# Designing a minibinder for a peroxiredoxin's strand edge

A strand edge offers backbone hydrogen bonds, but water satisfies those too, so a binder must also fit the mixed nonpolar and charged surface around it. That is the problem this site on a glutaredoxin-dependent peroxiredoxin poses for a 67-residue minibinder. All structures and binding outcomes here are computed, not measured.

Target sequence: MPKAVTTAEFFGGRKVVLFGVPGAFTPTCSKDHLPGFVTAAAALKAKGVDEVACVAVNDAFVMGAWGESVGAGEGVRMLADGSAAFTKAAGLDQDLSEGGMGVRSQRYSMVVEDGVVKVLNVEPARGLTCSRADNILSLL

Starting binder: EEEDGEVVRANGRGRYALRRRYRDRRTGRPHQLLVIIQAASDSPADVAEARRRARERADRLIAAFQR

In silico complex, binder last:
Amino acid sequence: MPKAVTTAEFFGGRKVVLFGVPGAFTPTCSKDHLPGFVTAAAALKAKGVDEVACVAVNDAFVMGAWGESVGAGEGVRMLADGSAAFTKAAGLDQDLSEGGMGVRSQRYSMVVEDGVVKVLNVEPARGLTCSRADNILSLL
Amino acid sequence: EEEDGEVVRANGRGRYALRRRYRDRRTGRPHQLLVIIQAASDSPADVAEARRRARERADRLIAAFQR
Repeated sequence: MPKAVTTAEFFGGRKVVLFGVPGAFTPTCSKDHLPGFVTAAAALKAKGVDEVACVAVNDAFVMGAWGESVGAGEGVRMLADGSAAFTKAAGLDQDLSEGGMGVRSQRYSMVVEDGVVKVLNVEPARGLTCSRADNILSLL
Repeated sequence: EEEDGEVVRANGRGRYALRRRYRDRRTGRPHQLLVIIQAASDSPADVAEARRRARERADRLIAAFQR
């Protein structure tokens, strides 16, 4: 069984780069966004980032399988927000019911230092632009 | 010396940055959140709408992390 983690436990005392995606196994997420962060993880950690994490509104079984399929390894931690609790609380949810996906996350990246949010990049529309790993790297 | 909530054109096509200043409730220390946003167009109305949405998003995110 996957283990639960609270926001305090995950973010406390750490510098975290968190990116959110509309869903595991979807095209842009699987072909570009997640692999980009996997590739950049070592460089991010060299700049003082303690954790690089992906979050989506999917269950932990799906997120685990997805991480394995793209080779996330130890570079990117896969986090399931399956009830959308974190995503809705952060105001980063979106309704993708017309596409048959229900409530999902918007596409974004952020930097959080010891529970204090410092940077937020939210994609304004479909596509992958400001939330890419290289953009976070340039801001660190 | 930038003002809170100021929006300036950022690097990249059509991008803007909103700086949202706030205090961490745990420590009382000042911080800022930088929100990268993209307006629907460069028109003043679209930029103002993007700024408004970014500020709401920033406030909500800050609250979520402050609990």

At the start, the binder's third strand pairs with target Lys118 and Leu120, while its helix covers a neighbouring hydrophobic patch. Each trial mutates the parent sequence, meaning the best binder so far.

## The helix and the pairing strand

Problem 1. Which binds more strongly, the starting binder or a variant changing glutamine 32 to arginine and leucine 61 to valine?

Solution. The variant is predicted to be stronger and becomes the parent sequence. On the helix, the smaller Val61 keeps target Val117 and Leu120 but trades Ala90 and Met110 for Leu92, while binder Ala64 takes up target Ala90. Strand position 32 only grazes the target either way. Neither mutation can be credited alone.

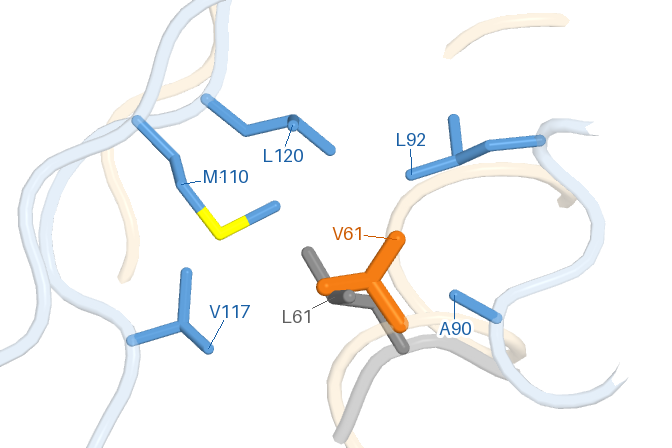
Leucine 61 to valine, old side chain gray and new orange, with target Ala90, Leu92, Met110, Val117 and Leu120 in blue. Only one of the repeated predictions is pictured each time, with dashes for its possible hydrogen bonds; a bond that most other predictions lack is treated as absent in the text.

Problem 2. Is a variant changing leucine 33 to tryptophan and alanine 58 to phenylalanine worth ordering?

Solution. No, predicted binding drops sharply, and no reliable complex emerges. Strand residue Leu33 lies along target residues 117 to 120, and helix residue Ala58 brushes target Leu120. Two large rings may overcrowd this space.

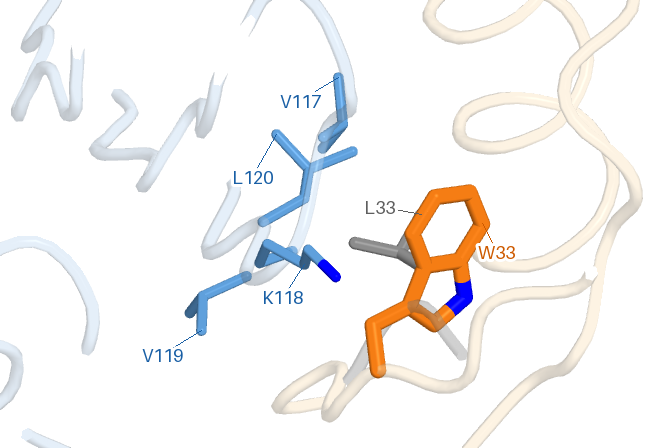
Leucine 33 to tryptophan, with target Val117 through Leu120.

Problem 3. After changing arginine 32 to glutamine, arginine 60 to glutamate and phenylalanine 65 to leucine, how does the binder compare?

Solution. It is predicted to bind far worse, with its placement uncertain. In the parent helix, Arg60 hydrogen-bonds to the backbone of target Lys88, and Phe65 fills a pocket including target Phe11, Phe86 and Met110. Glutamate cannot donate that bond and leucine is smaller, so both may contribute.

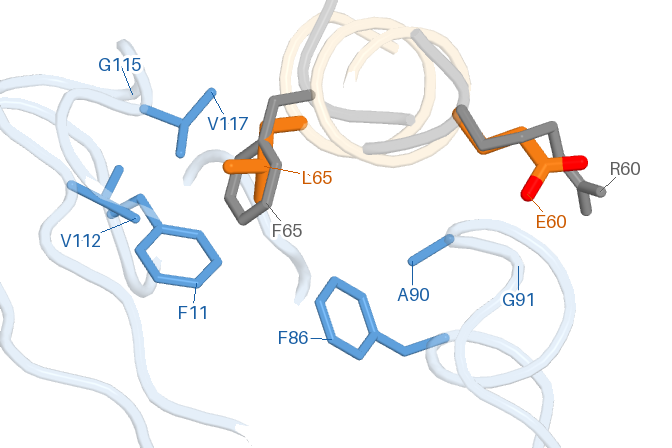
Phenylalanine 65 to leucine and arginine 60 to glutamate, with target Phe11, Phe86, Ala90 and Gly91.

Problem 4. Is binding preserved on changing glutamate 56 to arginine?

Solution. Yes, predicted binding is essentially preserved. Neither side chain at this helix position steadily meets the target, which probably explains the tolerance. The parent sequence stays.

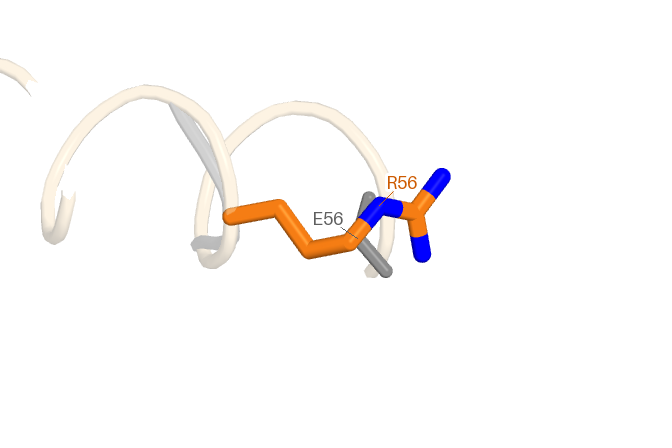
Glutamate 56 to arginine, with no target residue near enough to draw.

Problem 5. Rank alanine 58 to tyrosine against the parent sequence: which binds more strongly?

Solution. The parent sequence does, by prediction. Tyrosine skims target Leu120 just as alanine does, while binder Asp24 loses target Val116 and binder Arg26 loses its salt bridge to target Asp114. Bulk here may shift the binder's seating.

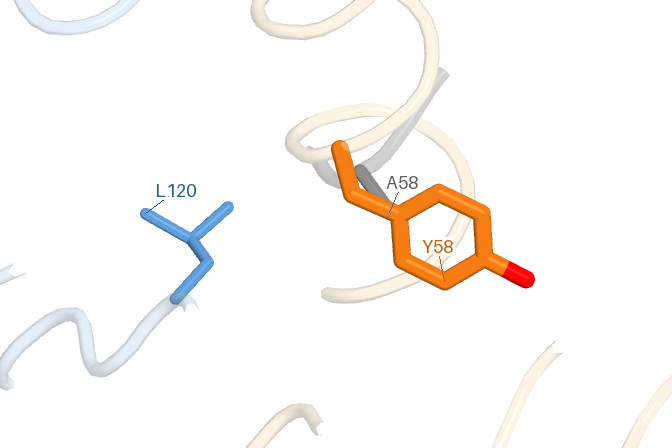
Alanine 58 to tyrosine, with target Leu120.

Problem 6. You are deciding whether to order a variant changing leucine 33 to lysine, leucine 34 to histidine and alanine 64 to lysine. Does it hold the target more or less tightly than the parent sequence?

Solution. Much less tightly in the prediction, which finds no dependable arrangement. Binder Leu34 normally pairs its backbone with target Lys118 and Leu120. The lysines replace residues resting on target Val117 and Val119, and on Ala89 and Ala90, so burying charge is a plausible cost.

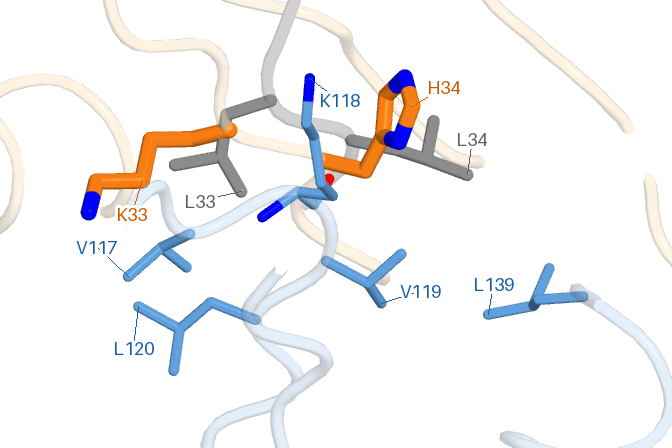
Leucine 34 to histidine and leucine 33 to lysine, with target Val117 through Leu120 and Leu139.

Problem 7. Following histidine 31 to arginine, how does the binder compare?

Solution. It is predicted to bind comparably, and the mutation is not kept. This strand position still rests on target Val116, but a hydrogen bond to target Lys118 gives way to neighbouring positive charges. Binder Tyr22 and Asp24 also lose contacts, apparently at little cost.

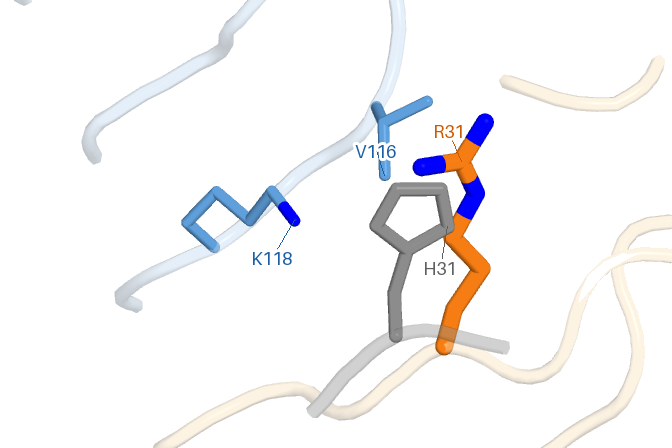
Histidine 31 to arginine, with target Val116 and Lys118.

## The hydrophobic pocket and the helix face

Problem 8. Is binding preserved with phenylalanine 65 to leucine alone?

Solution. No, predicted binding is reduced. Leucine still reaches target Phe11, Phe86, Val112 and Val117, but loses Thr7, Met110 and Gly115, suggesting an underfilled pocket.

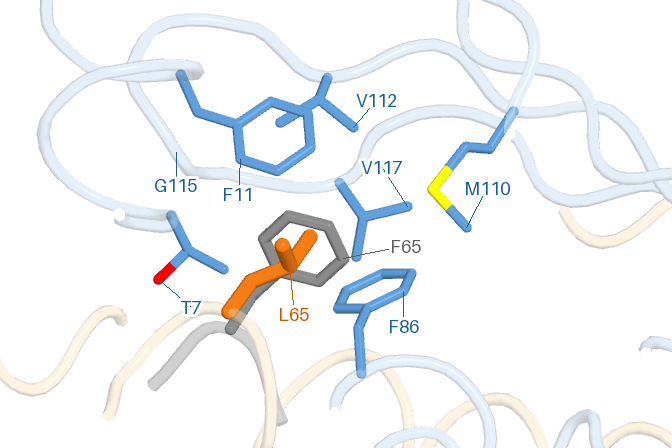
Phenylalanine 65 to leucine, with target Thr7, Phe11, Phe86 and Met110.

Problem 9. Which binds more strongly, the arginine 57 to alanine variant or the parent sequence?

Solution. The variant is modelled as stronger and is carried forward. The helix gives up packing against target Leu92 and Val122 and a hydrogen bond to Gln106. However, binder Val35 now meets target Leu120, and target Val122 gains a backbone bond to binder Ile36 and packing from binder Ile37. Removing the long arginine seemingly lets the strands pair further.

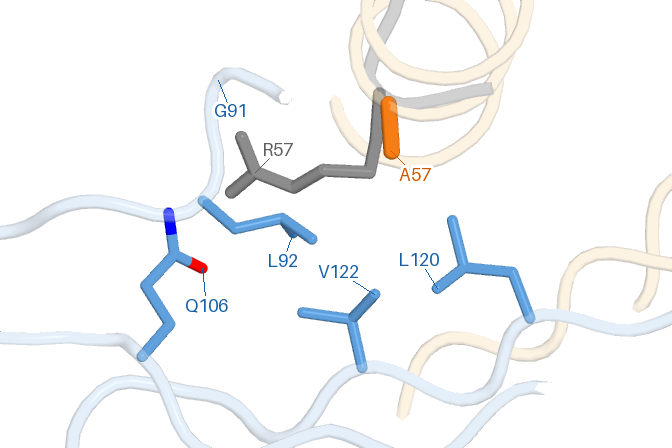
Arginine 57 to alanine, with target Leu92, Gln106, Leu120 and Val122.

Problem 10. If you order phenylalanine 65 to tryptophan, should you expect better or worse binding?

Solution. Expect far worse. The larger ring keeps target Phe11, Phe86, Met110 and Val117 but loses Thr7, Val112 and Gly115, and binder Arg60 loses its bond to target Lys88. The pocket appears to select for shape as well as hydrophobicity.

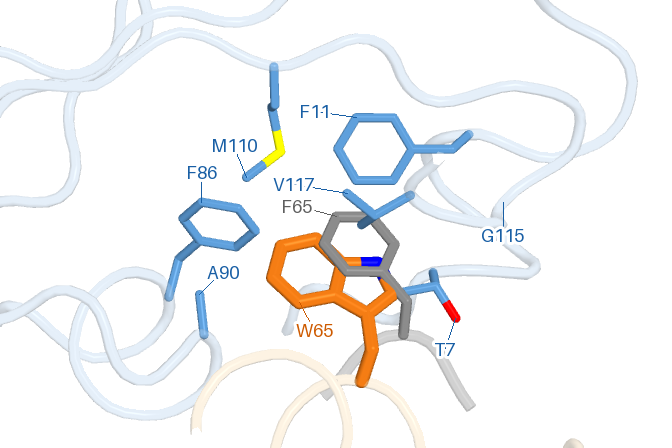
Phenylalanine 65 to tryptophan, with target Phe11, Phe86, Met110 and Val117.

Problem 11. Following isoleucine 37 to leucine and arginine 60 to valine, how does the binder compare?

Solution. Its computed binding is worse. Strand position 37 still touches target Val122. Val60 sits against target Ala90 and Gly91 but cannot hydrogen-bond to Lys88, a plausible cost that this pair does not isolate.

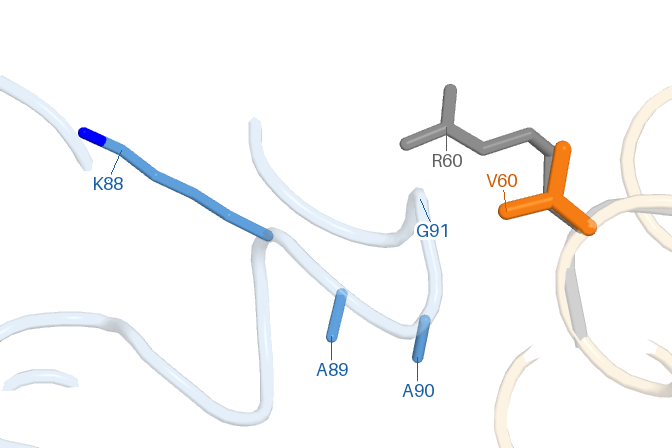
Arginine 60 to valine, with target Lys88 through Gly91.

Problem 12. Does binding hold up after changing glutamine 66 to tyrosine?

Solution. No, predicted binding falls steeply, leaving no trustworthy complex. Gln66, in the loop after the helix, has no stable target contact to lose, so contacts do not explain this.

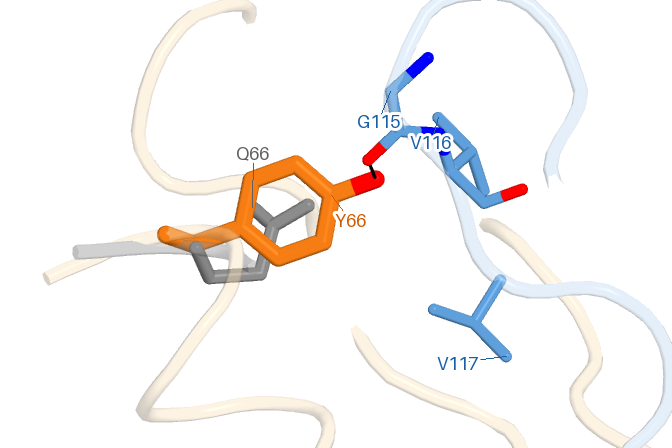
Glutamine 66 to tyrosine, with target Gly115, Val116 and Val117.

## The binder's sheet and the end of its helix

Problem 13. Rank arginine 15 to leucine against the parent sequence: which is stronger?

Solution. The prediction favors the parent sequence. From the second strand, Arg15 reaches target Cys130. Leucine does not, perhaps being too short, and binder Gln38 also loses target Pro124.

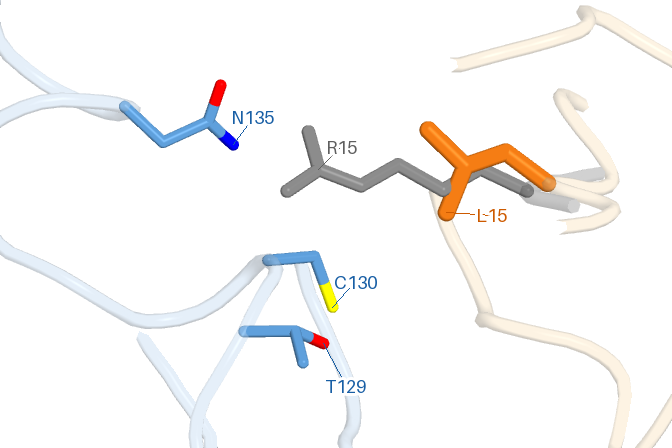
Arginine 15 to leucine, with target Thr129, Cys130 and Asn135.

Problem 14. Is a variant changing glutamine 38 to arginine and phenylalanine 65 to isoleucine worth ordering?

Solution. No, modelled binding drops. On the strand, Arg38 keeps target Pro124 but loses glutamine's packing and hydrogen bond with Thr129. In the pocket, Ile65 loses target Thr7 and Met110. Either mutation could be responsible.

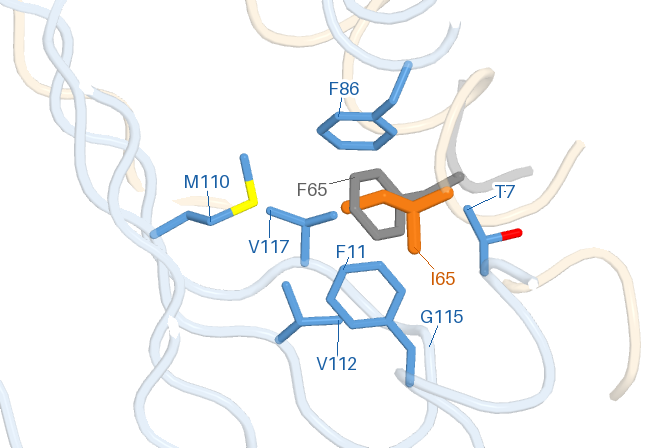
Phenylalanine 65 to isoleucine, with target Thr7, Phe11, Phe86 and Met110.

Problem 15. How does the binder compare after isoleucine 37 to valine, glutamine 38 to arginine and phenylalanine 65 to isoleucine?

Solution. It is predicted to bind worse. Ile65 retains most pocket contacts this time, but the shorter Val37 only grazes target Val122, and Arg38 again lacks the bond to target Thr129. A looser strand end may contribute.

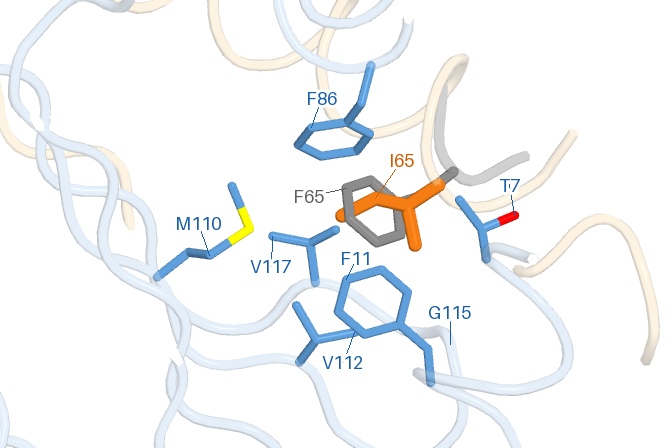
Phenylalanine 65 to isoleucine, with target Phe11, Phe86, Val112 and Val117.

Problem 16. Is binding preserved with glutamine 66 to asparagine?

Solution. It is preserved and improved in the prediction, so Asn66 joins the parent sequence. Neither amide steadily touches the target, and binder Tyr22 and Asp24 lose contacts, leaving the gain unexplained.

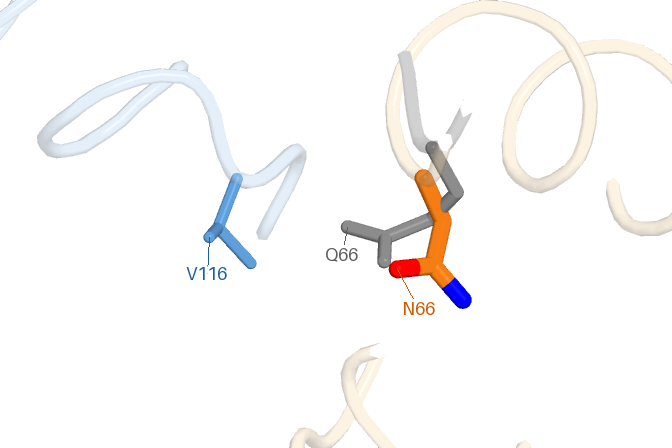
Glutamine 66 to asparagine, with target Val116.

Problem 17. Which binds more strongly, the arginine 15 to valine variant or the parent sequence?

Solution. The parent sequence is predicted to. As with leucine, contact with target Cys130 disappears and binder Gln38 leaves target Pro124, supporting the idea that reach matters here.

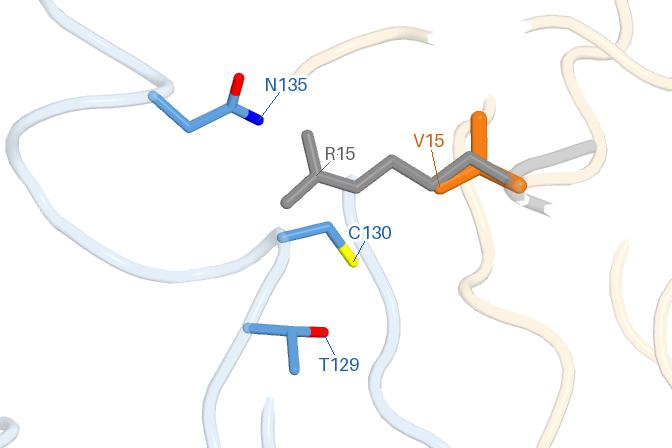
Arginine 15 to valine, with target Thr129, Cys130 and Asn135.

Problem 18. You could order a variant changing glycine 14 to proline, histidine 31 to glutamate and isoleucine 36 to threonine. Is it a stronger or a weaker binder than the parent sequence?

Solution. Stronger, by prediction, and all three mutations are kept. Glu31 forms a salt bridge with target Lys118. Thr36 preserves the backbone pairing and adds a hydrogen bond to target Asn121, while Pro14, on the second strand, makes no lasting contact. Binder Arg26 also gains a salt bridge to target Asp114. Improved polar matching may help, though the contributions cannot be separated.

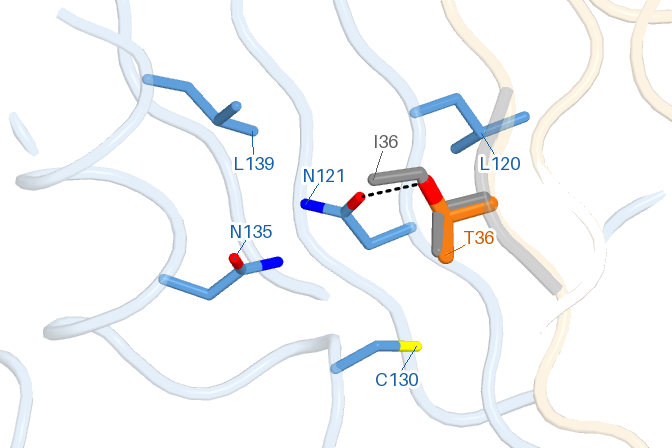
Isoleucine 36 to threonine, with target Leu120, Asn121 and Cys130.

Problem 19. Is binding preserved with phenylalanine 65 to serine?

Solution. No, predicted binding is greatly reduced. Small, polar serine merely brushes target Gly115 and Val116, presumably leaving the hydrophobic pocket empty.

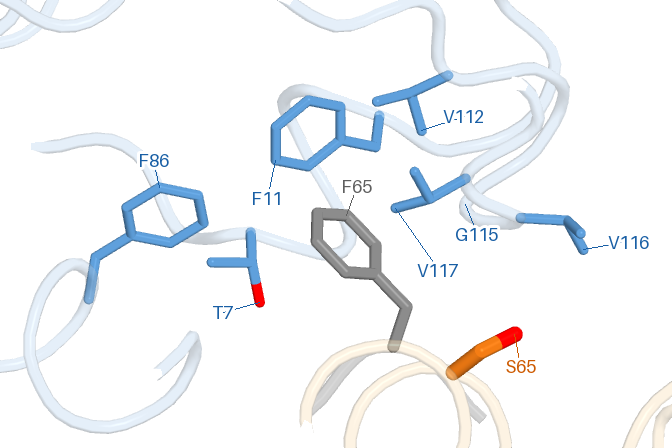
Phenylalanine 65 to serine, with target Phe11, Phe86, Gly115 and Val116.

## The whole interface

The best design comes from trial 18 and carries Pro14, Glu31, Arg32, Thr36, Ala57, Val61 and Asn66. It is predicted to bind far better than the start, with a confidently modelled interface.

Final binder: EEEDGEVVRANGRPRYALRRRYRDRRTGRPERLLVTIQAASDSPADVAEARRRAREAADRVIAAFNR

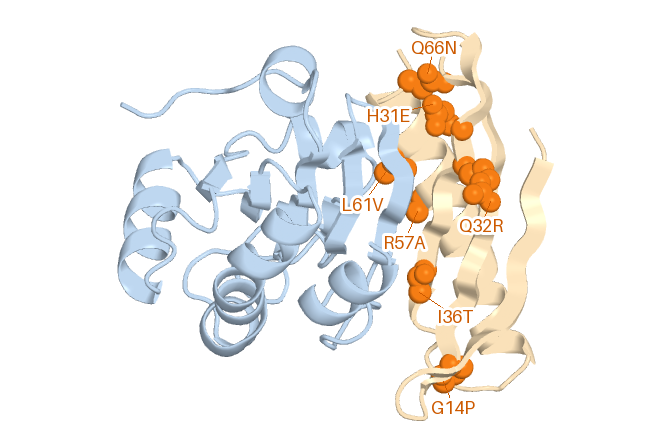
The final complex, target pale blue and binder pale orange, with side chains that differ from the start as orange spheres.

The predictions favor a binder strand whose positions 34 and 36 pair with the backbone of target Lys118, Leu120 and Val122, supported by nonpolar Leu33, Val35 and Ile37. On the helix, they favor phenylalanine at 65 to fill the pocket and small residues at 57 and 58. Around this core, the favored design matches Glu31 to target Lys118, Thr36 to target Asn121, Gln38 to target Thr129 and Arg60 to the backbone of target Lys88, although none of these pairings is tested alone. A long Arg15 and an asparagine at 66 are also preferred.

The predictions argue against smaller or larger replacements for Phe65, tyrosine at 58 or 66, and short nonpolar side chains at 15. Less certainly, since the evidence comes from combined mutations, they discourage bulk or charge at 33 and lysine at 64.